The starting design is a nanobody modelled against a zinc finger CGNR domain-containing protein from Actinomycetes. All structures and binding effects described here come from computation, and none has been measured.

Target sequence: MVTTPDEDVLLALLNTTPMVAGERTDVLADPARALAWLDRQSGAPGRDEDFEFLRATRDCLQQLISEGTGLAALAPALVGVSYRAAVGDNGITWELTLPTTRGVAARAVVAWDALERRSPGRIRPCENTAECSLFLIDHSKGNSARWCSMAGCGNRMKVRRHYERQRAAKCAD

Starting nanobody: QVQLQESGGGLVQAGGSLRLSCAVSGITFAKAFMYWYRQAPGKQRELVAIIGRFGGKYYADSAKGRFTISRDNTKNTVYLQMDNLKPEDTAVYYCNALGGGKRYWGQGTQVTVSS

Folding the sequences together gives this model.
């Protein structure tokens, strides 16, 4: 399954609160870091994004994906969002019209809804909940991915289980 | 404690139908993602279908057009309607719930499709 550009924006937004040295941080809380983050996103988002609103929308999406609650709290991100029909080369196309200061927030909410309808359960928090605040989009055929990445938490958890097996085997001697 | 109890398996002739059920307790069912997997002897377990919290559905290629997943949140039950069954559908079918970041498995129910 291939991600869309807006699914990548959704995941990038969800992952703006990484754990650093055991503390949850927020990339979007600092204006310079928030602008740098925005500049890396696809779709050439305008630099007038309302970052306080974006942070609130992110928090709602994180809660919704993790706990299944707070769906109604997404409604403000959809104000001014519409689809406009156009005639393309191969039929009718539907173009998303986005508000200027809330375009990234709106794209993320719309992408989340499309993903949940088409591929339920694919977007999830990392299972290393004690040490990690990141999310994943599961591309596996079995919908069985556990970690935000193998390079990150996958390797960390593999190393931890190795040490735990060694300690358990030592106690069983 | 979380319990998943599958039922509805059995022996059926090719071309026939079965409806599997999985009753769930010990989690908030309405917030859970519900899955059906299957495992034939000597093969790896494979995903069959998923139903999400808000009714989104996914089917593996082997199930599309023949199987229908559904849920009844008032009965805490997920279903798999299997139509036009084939001998290659013979397997143990497992219910799986993802809730609160954890996965829970049922014991499985045997489906046998004779030619």
């Amino acid at each position: 399954m291939v991600t869309t550009p807006d699914e990548d924006v959704l995941l990038a937004l969800l992952n703006t609160t990484p754990m650093v040295a055991g503390e949850r941080t927020d990339v979007l809380a600092d204006p310079a870091r928030a602008l740098a983050w925005l500049d890396r996103q696809s779709g050439a988002p305008g630099r007038d994004e309302d970052f306080e609103f974006l942070r609130a929308t992110r928090d709602c999406l994180q809660q919704l994906i993790s706990e299944g609650t707070g769906l109604a709290a997404l409604a403000p991100a959809l104000v001014g969002v519409s689809y406009r029909a156009a005639v393309g080369d191969n039929g009718i196309t539907w173009e998303l019209t986005l508000p200027t200061t809330r375009g990234v927030a709106a794209r993320a909410v719309v992408a989340w809804d499309a993903l949940e309808r088409r591929s339920p359960g694919r977007i999830r928090p990392c299972e290393n909940t004690a040490e990690c605040s990141l999310f994943l989009i599961d591309h596996s055929k079995g919908n069985s991915a556990r970690w935000c990445s193998m390079a990150g938490c996958g390797n960390r958890m593999k190393v931890r289980r190795h040490y735990e097996r060694q300690r358990a085997a030592k106690c069983a001697d | 404690q979380v319990q998943l109890q599958e039922s509805g398996g059995g022996l059926v002739q090719a071309g026939g139908s079965l409806r599997l059920s999985c009753a769930v307790s010990g989690i908030t069912f309405a917030k859970a993602f519900m899955y059906w997997y299957r495992q034939a002897p000597g093969k790896q377990r494979e995903l069959v279908a998923i139903i999400g919290r808000f009714g989104g559905k996914y089917y593996a290629d082997s199930a599309k057009g023949r199987f229908t997943i559904s849920r009844d949140n008032t009965k805490n039950t997920v279903y798999l309607q299997m139509d036009n069954l084939k001998p290659e559908d013979t397997a143990v079918y497992y219910c799986n719930a993802l809730g609160g970041g954890k996965r829970y498995w049922g014991q499985g129910t045997q489906v046998t499709v004779s030619s």

Residues are numbered sequentially along each chain, without an antibody numbering scheme.

The nanobody's CDR2 reaches the target's helices, where Arg53 hydrogen bonds to the backbone of Leu64 and Ile65, and Phe54 lies against Leu64, Leu71 and Trp112. The binder's Phe33, Ile50 and Tyr58 gather around the target's Pro120 loop. A second target loop, carrying Gly142 and Asn143, meets Tyr35 of CDR1, Tyr37 and Leu47 of the framework, and Arg103 of CDR3. Nearby, the binder's Leu98 rests on the target's Arg124.

Each step alters the parent, meaning the best design so far, and is judged against it.

The first step, R103A, gives a much poorer predicted binder. In the parent, Arg103 hydrogen bonds to the backbone of the target's Asn143 while sitting close to the like charge of Arg124. Alanine removes both the possible repulsion and the hydrogen bond, and the variant cannot be placed reliably on the target. The arginine seems to contribute more than its awkward neighbour costs, and it stays.

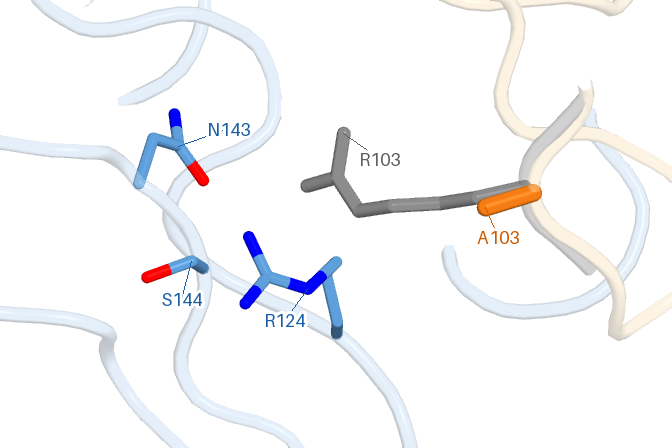
R103A laid onto the parent's pose near the target's Arg124, Asn143 and Ser144, with the old side chain gray, the new one orange and target residues blue. Throughout, dashed lines are the polar contacts of just the one model drawn; only those that persist from model to model count as bonds in the text.

With R53N/F54R in CDR2, the modelled interface deteriorates sharply. Asparagine is probably too short to reach the target backbone as Arg53 does, and arginine at 54 brings charge to the hydrophobic patch of Leu64, Leu71 and Trp112. No trustworthy pose emerges, and either change could be responsible. Both are discarded.

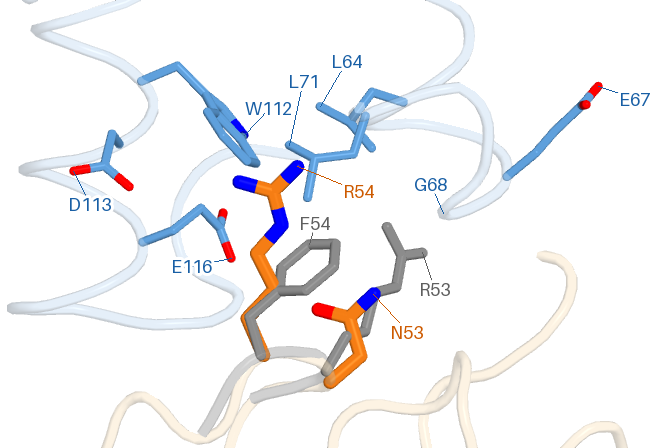
R53N/F54R laid onto the parent's pose, with the target's Leu64, Gly68, Leu71 and Trp112 among the residues drawn.

Next comes R53K alone, and predicted binding is far weaker. Lysine keeps the positive charge, yet the binding geometry again becomes uncertain. Arginine's broad guanidinium group can donate hydrogen bonds to neighbouring carbonyls, here those of Leu64 and Ile65 near a helix end. The likely lesson is that this site needs that shape as well as the charge.

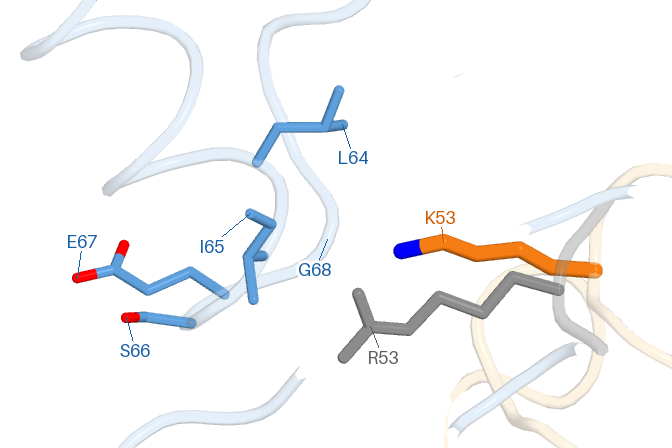
R53K beside the target's Leu64, Ile65, Ser66, Glu67 and Gly68.

Y35L, in CDR1, is predicted to destabilize the complex severely. The parent's tyrosine lies against the target's Asn143, whereas the leucine variant finds no dependable pose. Leucine is shorter and lacks both the flat ring and the hydroxyl, so it may be a poor partner for a polar amide. Tyr35 is retained.

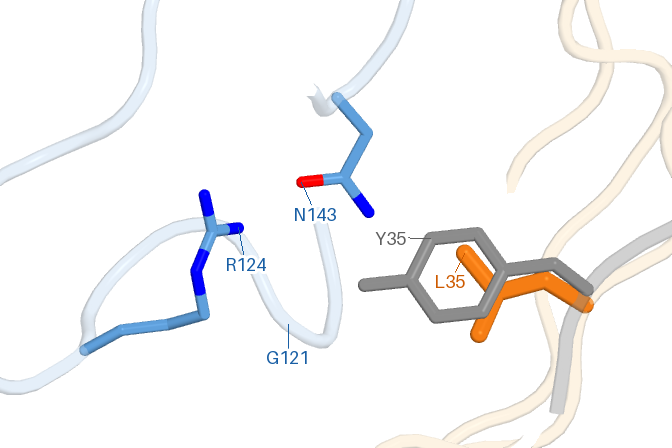
Y35L near the target's Gly121, Arg124 and Asn143.

At the nearby CDR1 position 33, F33Y makes predicted affinity rise. The ring still covers the target's Glu116, Pro120 and Gly121, and the added hydroxyl hydrogen bonds to Glu116. Elsewhere, the binder's Phe54 gains contact with Glu116, and Lys57 forms a backbone-to-backbone hydrogen bond with the target's Arg117. The benefit plausibly comes from giving a carboxylate a partner while preserving the existing fit. This variant becomes the parent.

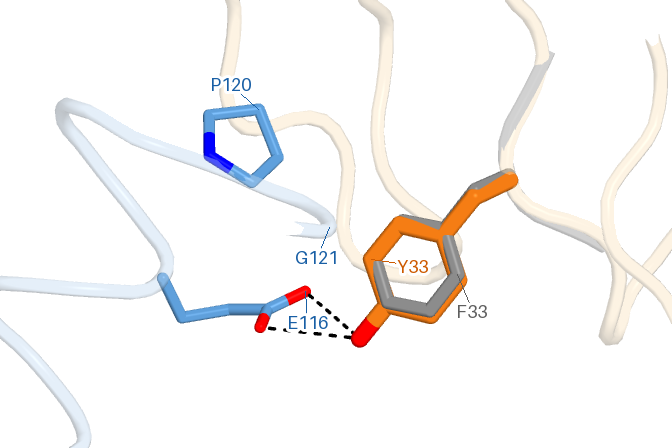
F33Y with the target's Glu116, Pro120 and Gly121.

K31R/K57T leaves predicted binding about the same. In CDR1, Lys31 only grazes the target's Glu67 and Thr69, while arginine settles against Thr69. In CDR2, threonine at 57 loses the backbone hydrogen bond to Arg117 and makes only glancing contact. The effects may cancel, or both may be small. Neither change is kept.

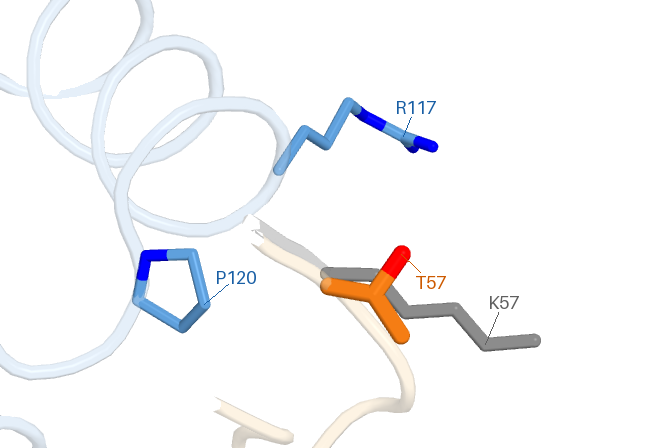
The K57T change of this pair, near the target's Arg117 and Pro120.

After G52S, in CDR2, predicted affinity falls steeply. Serine, like glycine, only brushes the target's Glu116 and Pro120, but its neighbours suffer. Ile50 loses contact with Pro120, Arg53 its hydrogen bond to Ile65, and Lys57 its bond to Arg117. A new bond from the binder's Tyr37 to the Asn143 backbone does not make up the difference. Glycine probably permits a loop shape or close approach that even a small side chain disturbs, so it remains.

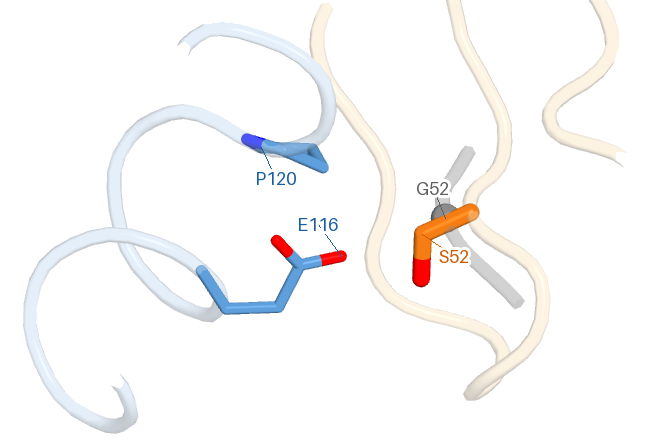
G52S next to the target's Glu116 and Pro120.

G101V, in CDR3, yields a better predicted binder. Where glycine hardly reaches the target's Glu127, valine nestles against Pro125, Glu127 and Thr129. Its branched side chain appears to cover unused surface, including the proline ring and the nonpolar parts of the other residues. Although the binder's Tyr58 loosens its contact with Pro120, Val101 joins Tyr33 in the parent.

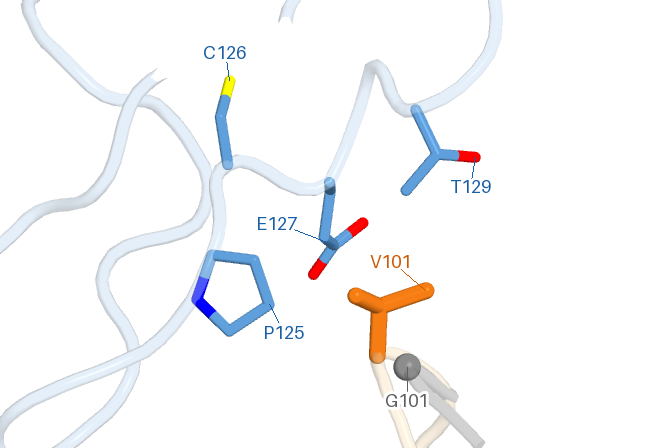
G101V with the target's Pro125, Cys126, Glu127 and Thr129.

Back in CDR2, K57D/Y58W has no appreciable effect on predicted affinity. Aspartate keeps the hydrogen bond to the target's Arg117 despite the reversed charge, which makes sense for a bond between backbones. Tryptophan skims Arg118, Pro120 and Arg122 just as tyrosine does, so its larger ring finds little to cover. The binder's Tyr35 gains a hydrogen bond to Asn143 without evident benefit, and the parent stands.

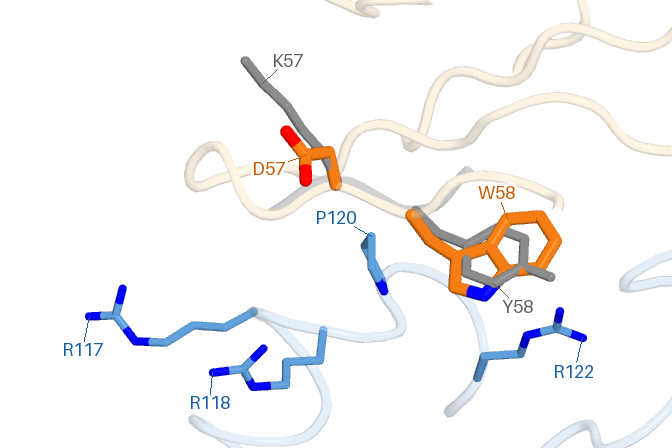
K57D/Y58W near the target's Arg117, Arg118, Pro120 and Arg122.

The CDR2 pair G56L/Y58K makes the modelled interface deteriorate badly. Leucine presses against the target's Glu116 and Arg117, which glycine scarcely meets, and Lys58 hydrogen bonds to the Arg118 backbone. The binder's Lys31 also gains a salt bridge with Glu67. However, Leu47 loses contact with the target's Gly142, Ile50 with Asn143, and Phe54 with Glu116. Bulk at 56 may shift the binder, or lysine may be unwelcome among the target's arginines. The pair cannot separate these causes and is dropped.

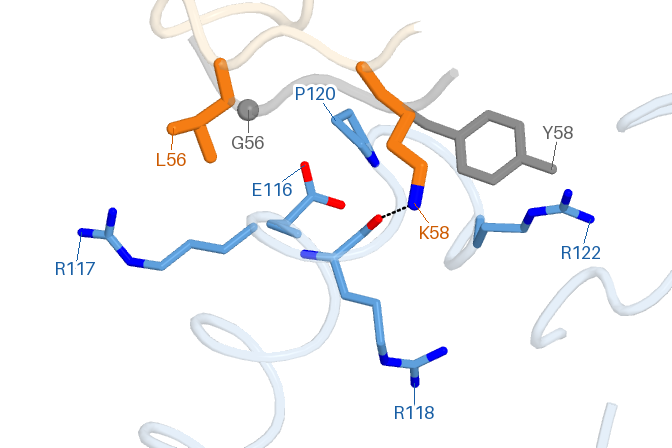
G56L/Y58K with the target's Glu116, Arg117, Arg118, Pro120 and Arg122.

Tried by itself, K57T is neither a better nor a poorer predicted binder. This time threonine preserves the backbone hydrogen bond to the target's Arg117, and the binder's Tyr58 returns to Pro120. The side chain at 57 seems to matter little, and lysine stays.

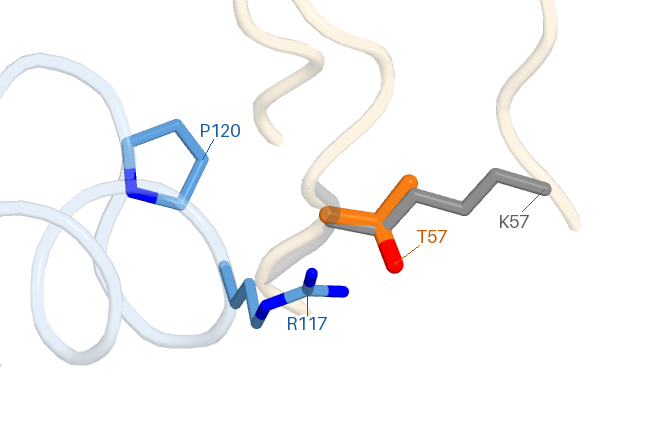
K57T alone, beside the target's Arg117 and Pro120.

With Y58D, predicted binding is essentially unchanged. Aspartate only skirts the target's Arg118, Ser119 and Pro120, so the tyrosine ring appears dispensable. A negative charge might suit this arginine-rich stretch, but the short side chain forms no salt bridge. The change is not adopted.

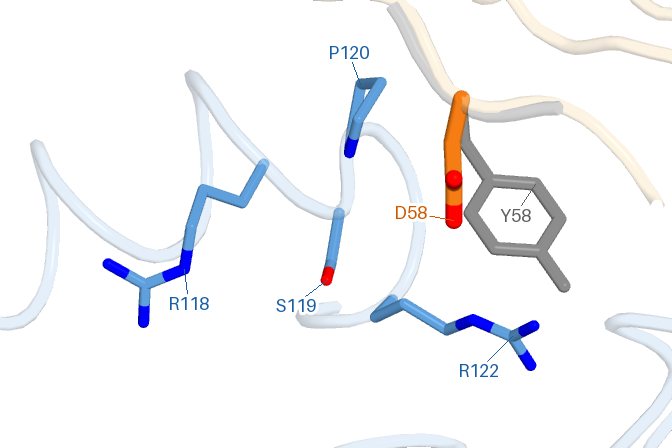
Y58D near the target's Arg118, Ser119, Pro120 and Arg122.

K57T/R103N is predicted to destabilize the complex greatly. Asparagine at 103 loses the hydrogen bond to the target's Asn143 backbone and merely brushes Glu127, while Thr57 loses its bond to Arg117. New contacts from the binder's Tyr35 to Asn143 and Tyr58 to Pro120 do not compensate. Since K57T alone is neutral in this parent, R103N is the likely cause. As with alanine, a shorter, uncharged residue fails to stand in for Arg103, and the variant is set aside.

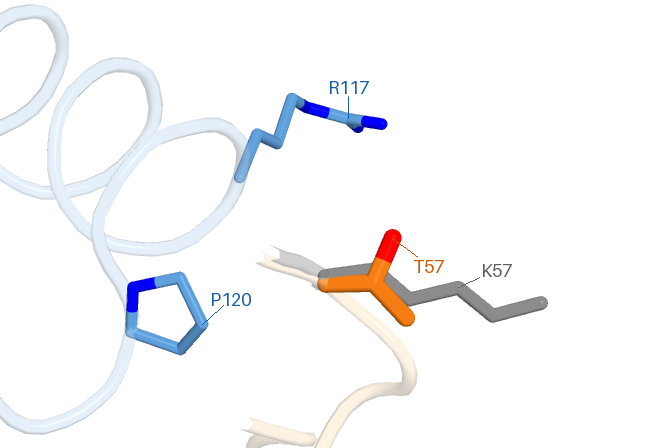
The K57T half of K57T/R103N, with the target's Arg117 and Pro120.

For R53K/V101T, predicted affinity drops a long way. Lys53 still touches the target's Gly68 but makes no hydrogen bonds to Leu64 or Ile65. Threonine, similar in shape to valine, keeps the contacts with Pro125, Glu127 and Thr129. Together with the earlier R53K result, this points to position 53, though a cost from the more polar threonine cannot be excluded. The parent keeps Arg53 and Val101.

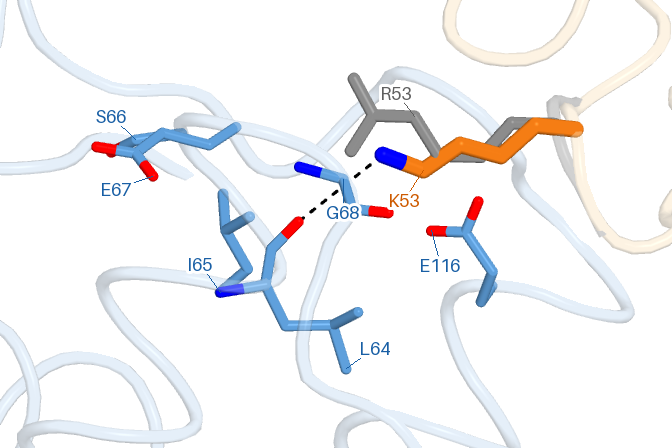
The R53K change of this pair, with the target's Leu64, Ile65, Gly68 and Glu116 among the residues drawn.

With Y58E/L98R, spanning CDR2 and CDR3, the modelled interface improves. Glutamate, longer than aspartate, forms a salt bridge with the target's Arg122, which tyrosine only grazes. Arg98 keeps leucine's contact with Arg124 and adds a hydrogen bond to the Gly121 backbone, though it brings like charges close together. The binder's Arg103 also gains a further hydrogen bond to Asn143. Either change could supply the benefit, since neither is tested alone, and both are carried forward.

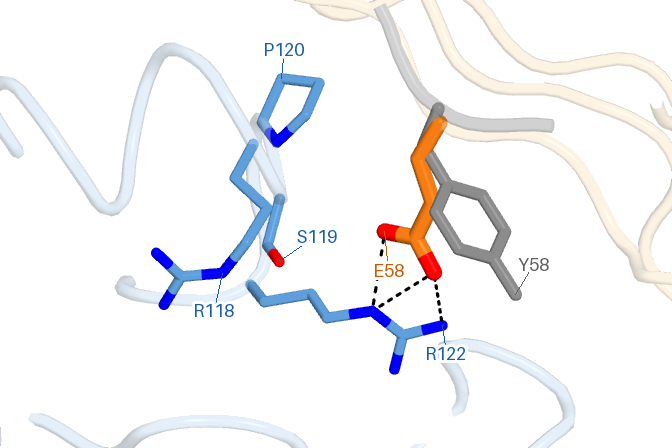
The Y58E change of this pair, with the target's Arg118, Ser119, Pro120 and Arg122.

The best design overall is therefore F33Y/Y58E/L98R/G101V. It is a far better predicted binder than the starting nanobody, and its interface is modelled with confidence.

Final nanobody: QVQLQESGGGLVQAGGSLRLSCAVSGITFAKAYMYWYRQAPGKQRELVAIIGRFGGKEYADSAKGRFTISRDNTKNTVYLQMDNLKPEDTAVYYCNARGGVKRYWGQGTQVTVSS

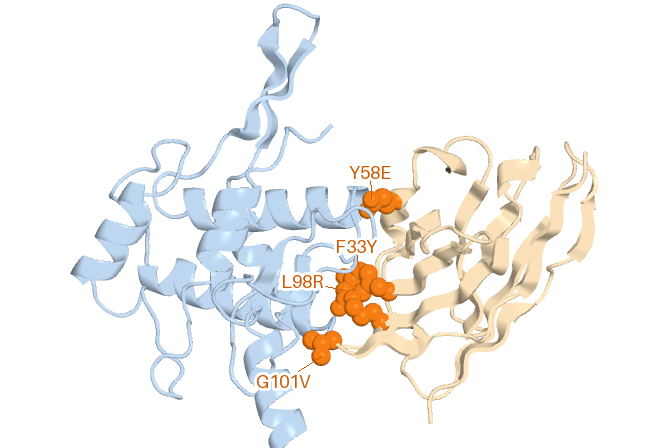
The whole final complex, with the target pale blue, the binder pale orange and the side chains that differ from the start shown as orange spheres.

Against this target, the predictions favor long hydrogen-bond donors that reach exposed backbone: the binder's Arg53 at the target's Leu64 and Ile65, and Arg103 at Asn143. They also favor Tyr35 against Asn143, Tyr33 bonding to Glu116, and a compact branched side chain such as valine at 101, over Pro125, Glu127 and Thr129. Glu58 facing Arg122 and Arg98 reaching Gly121 are supported as a pair. The binder's Phe54 covers Leu64 and Trp112, while Tyr37, Leu47 and Ile50 support the Gly142–Asn143 loop, though none of these is tested individually. Position 57 binds through its backbone and tolerates varied side chains.

The predictions argue against lysine at 53, shorter uncharged residues at 103, leucine at 35 and even a small side chain at 52. Bulk at 56 combined with positive charge at 58 also fares badly, as does replacing Arg53 and Phe54 together. A nearby like charge is not reason enough to remove an arginine here, and a new contact is worth little if the established ones are lost.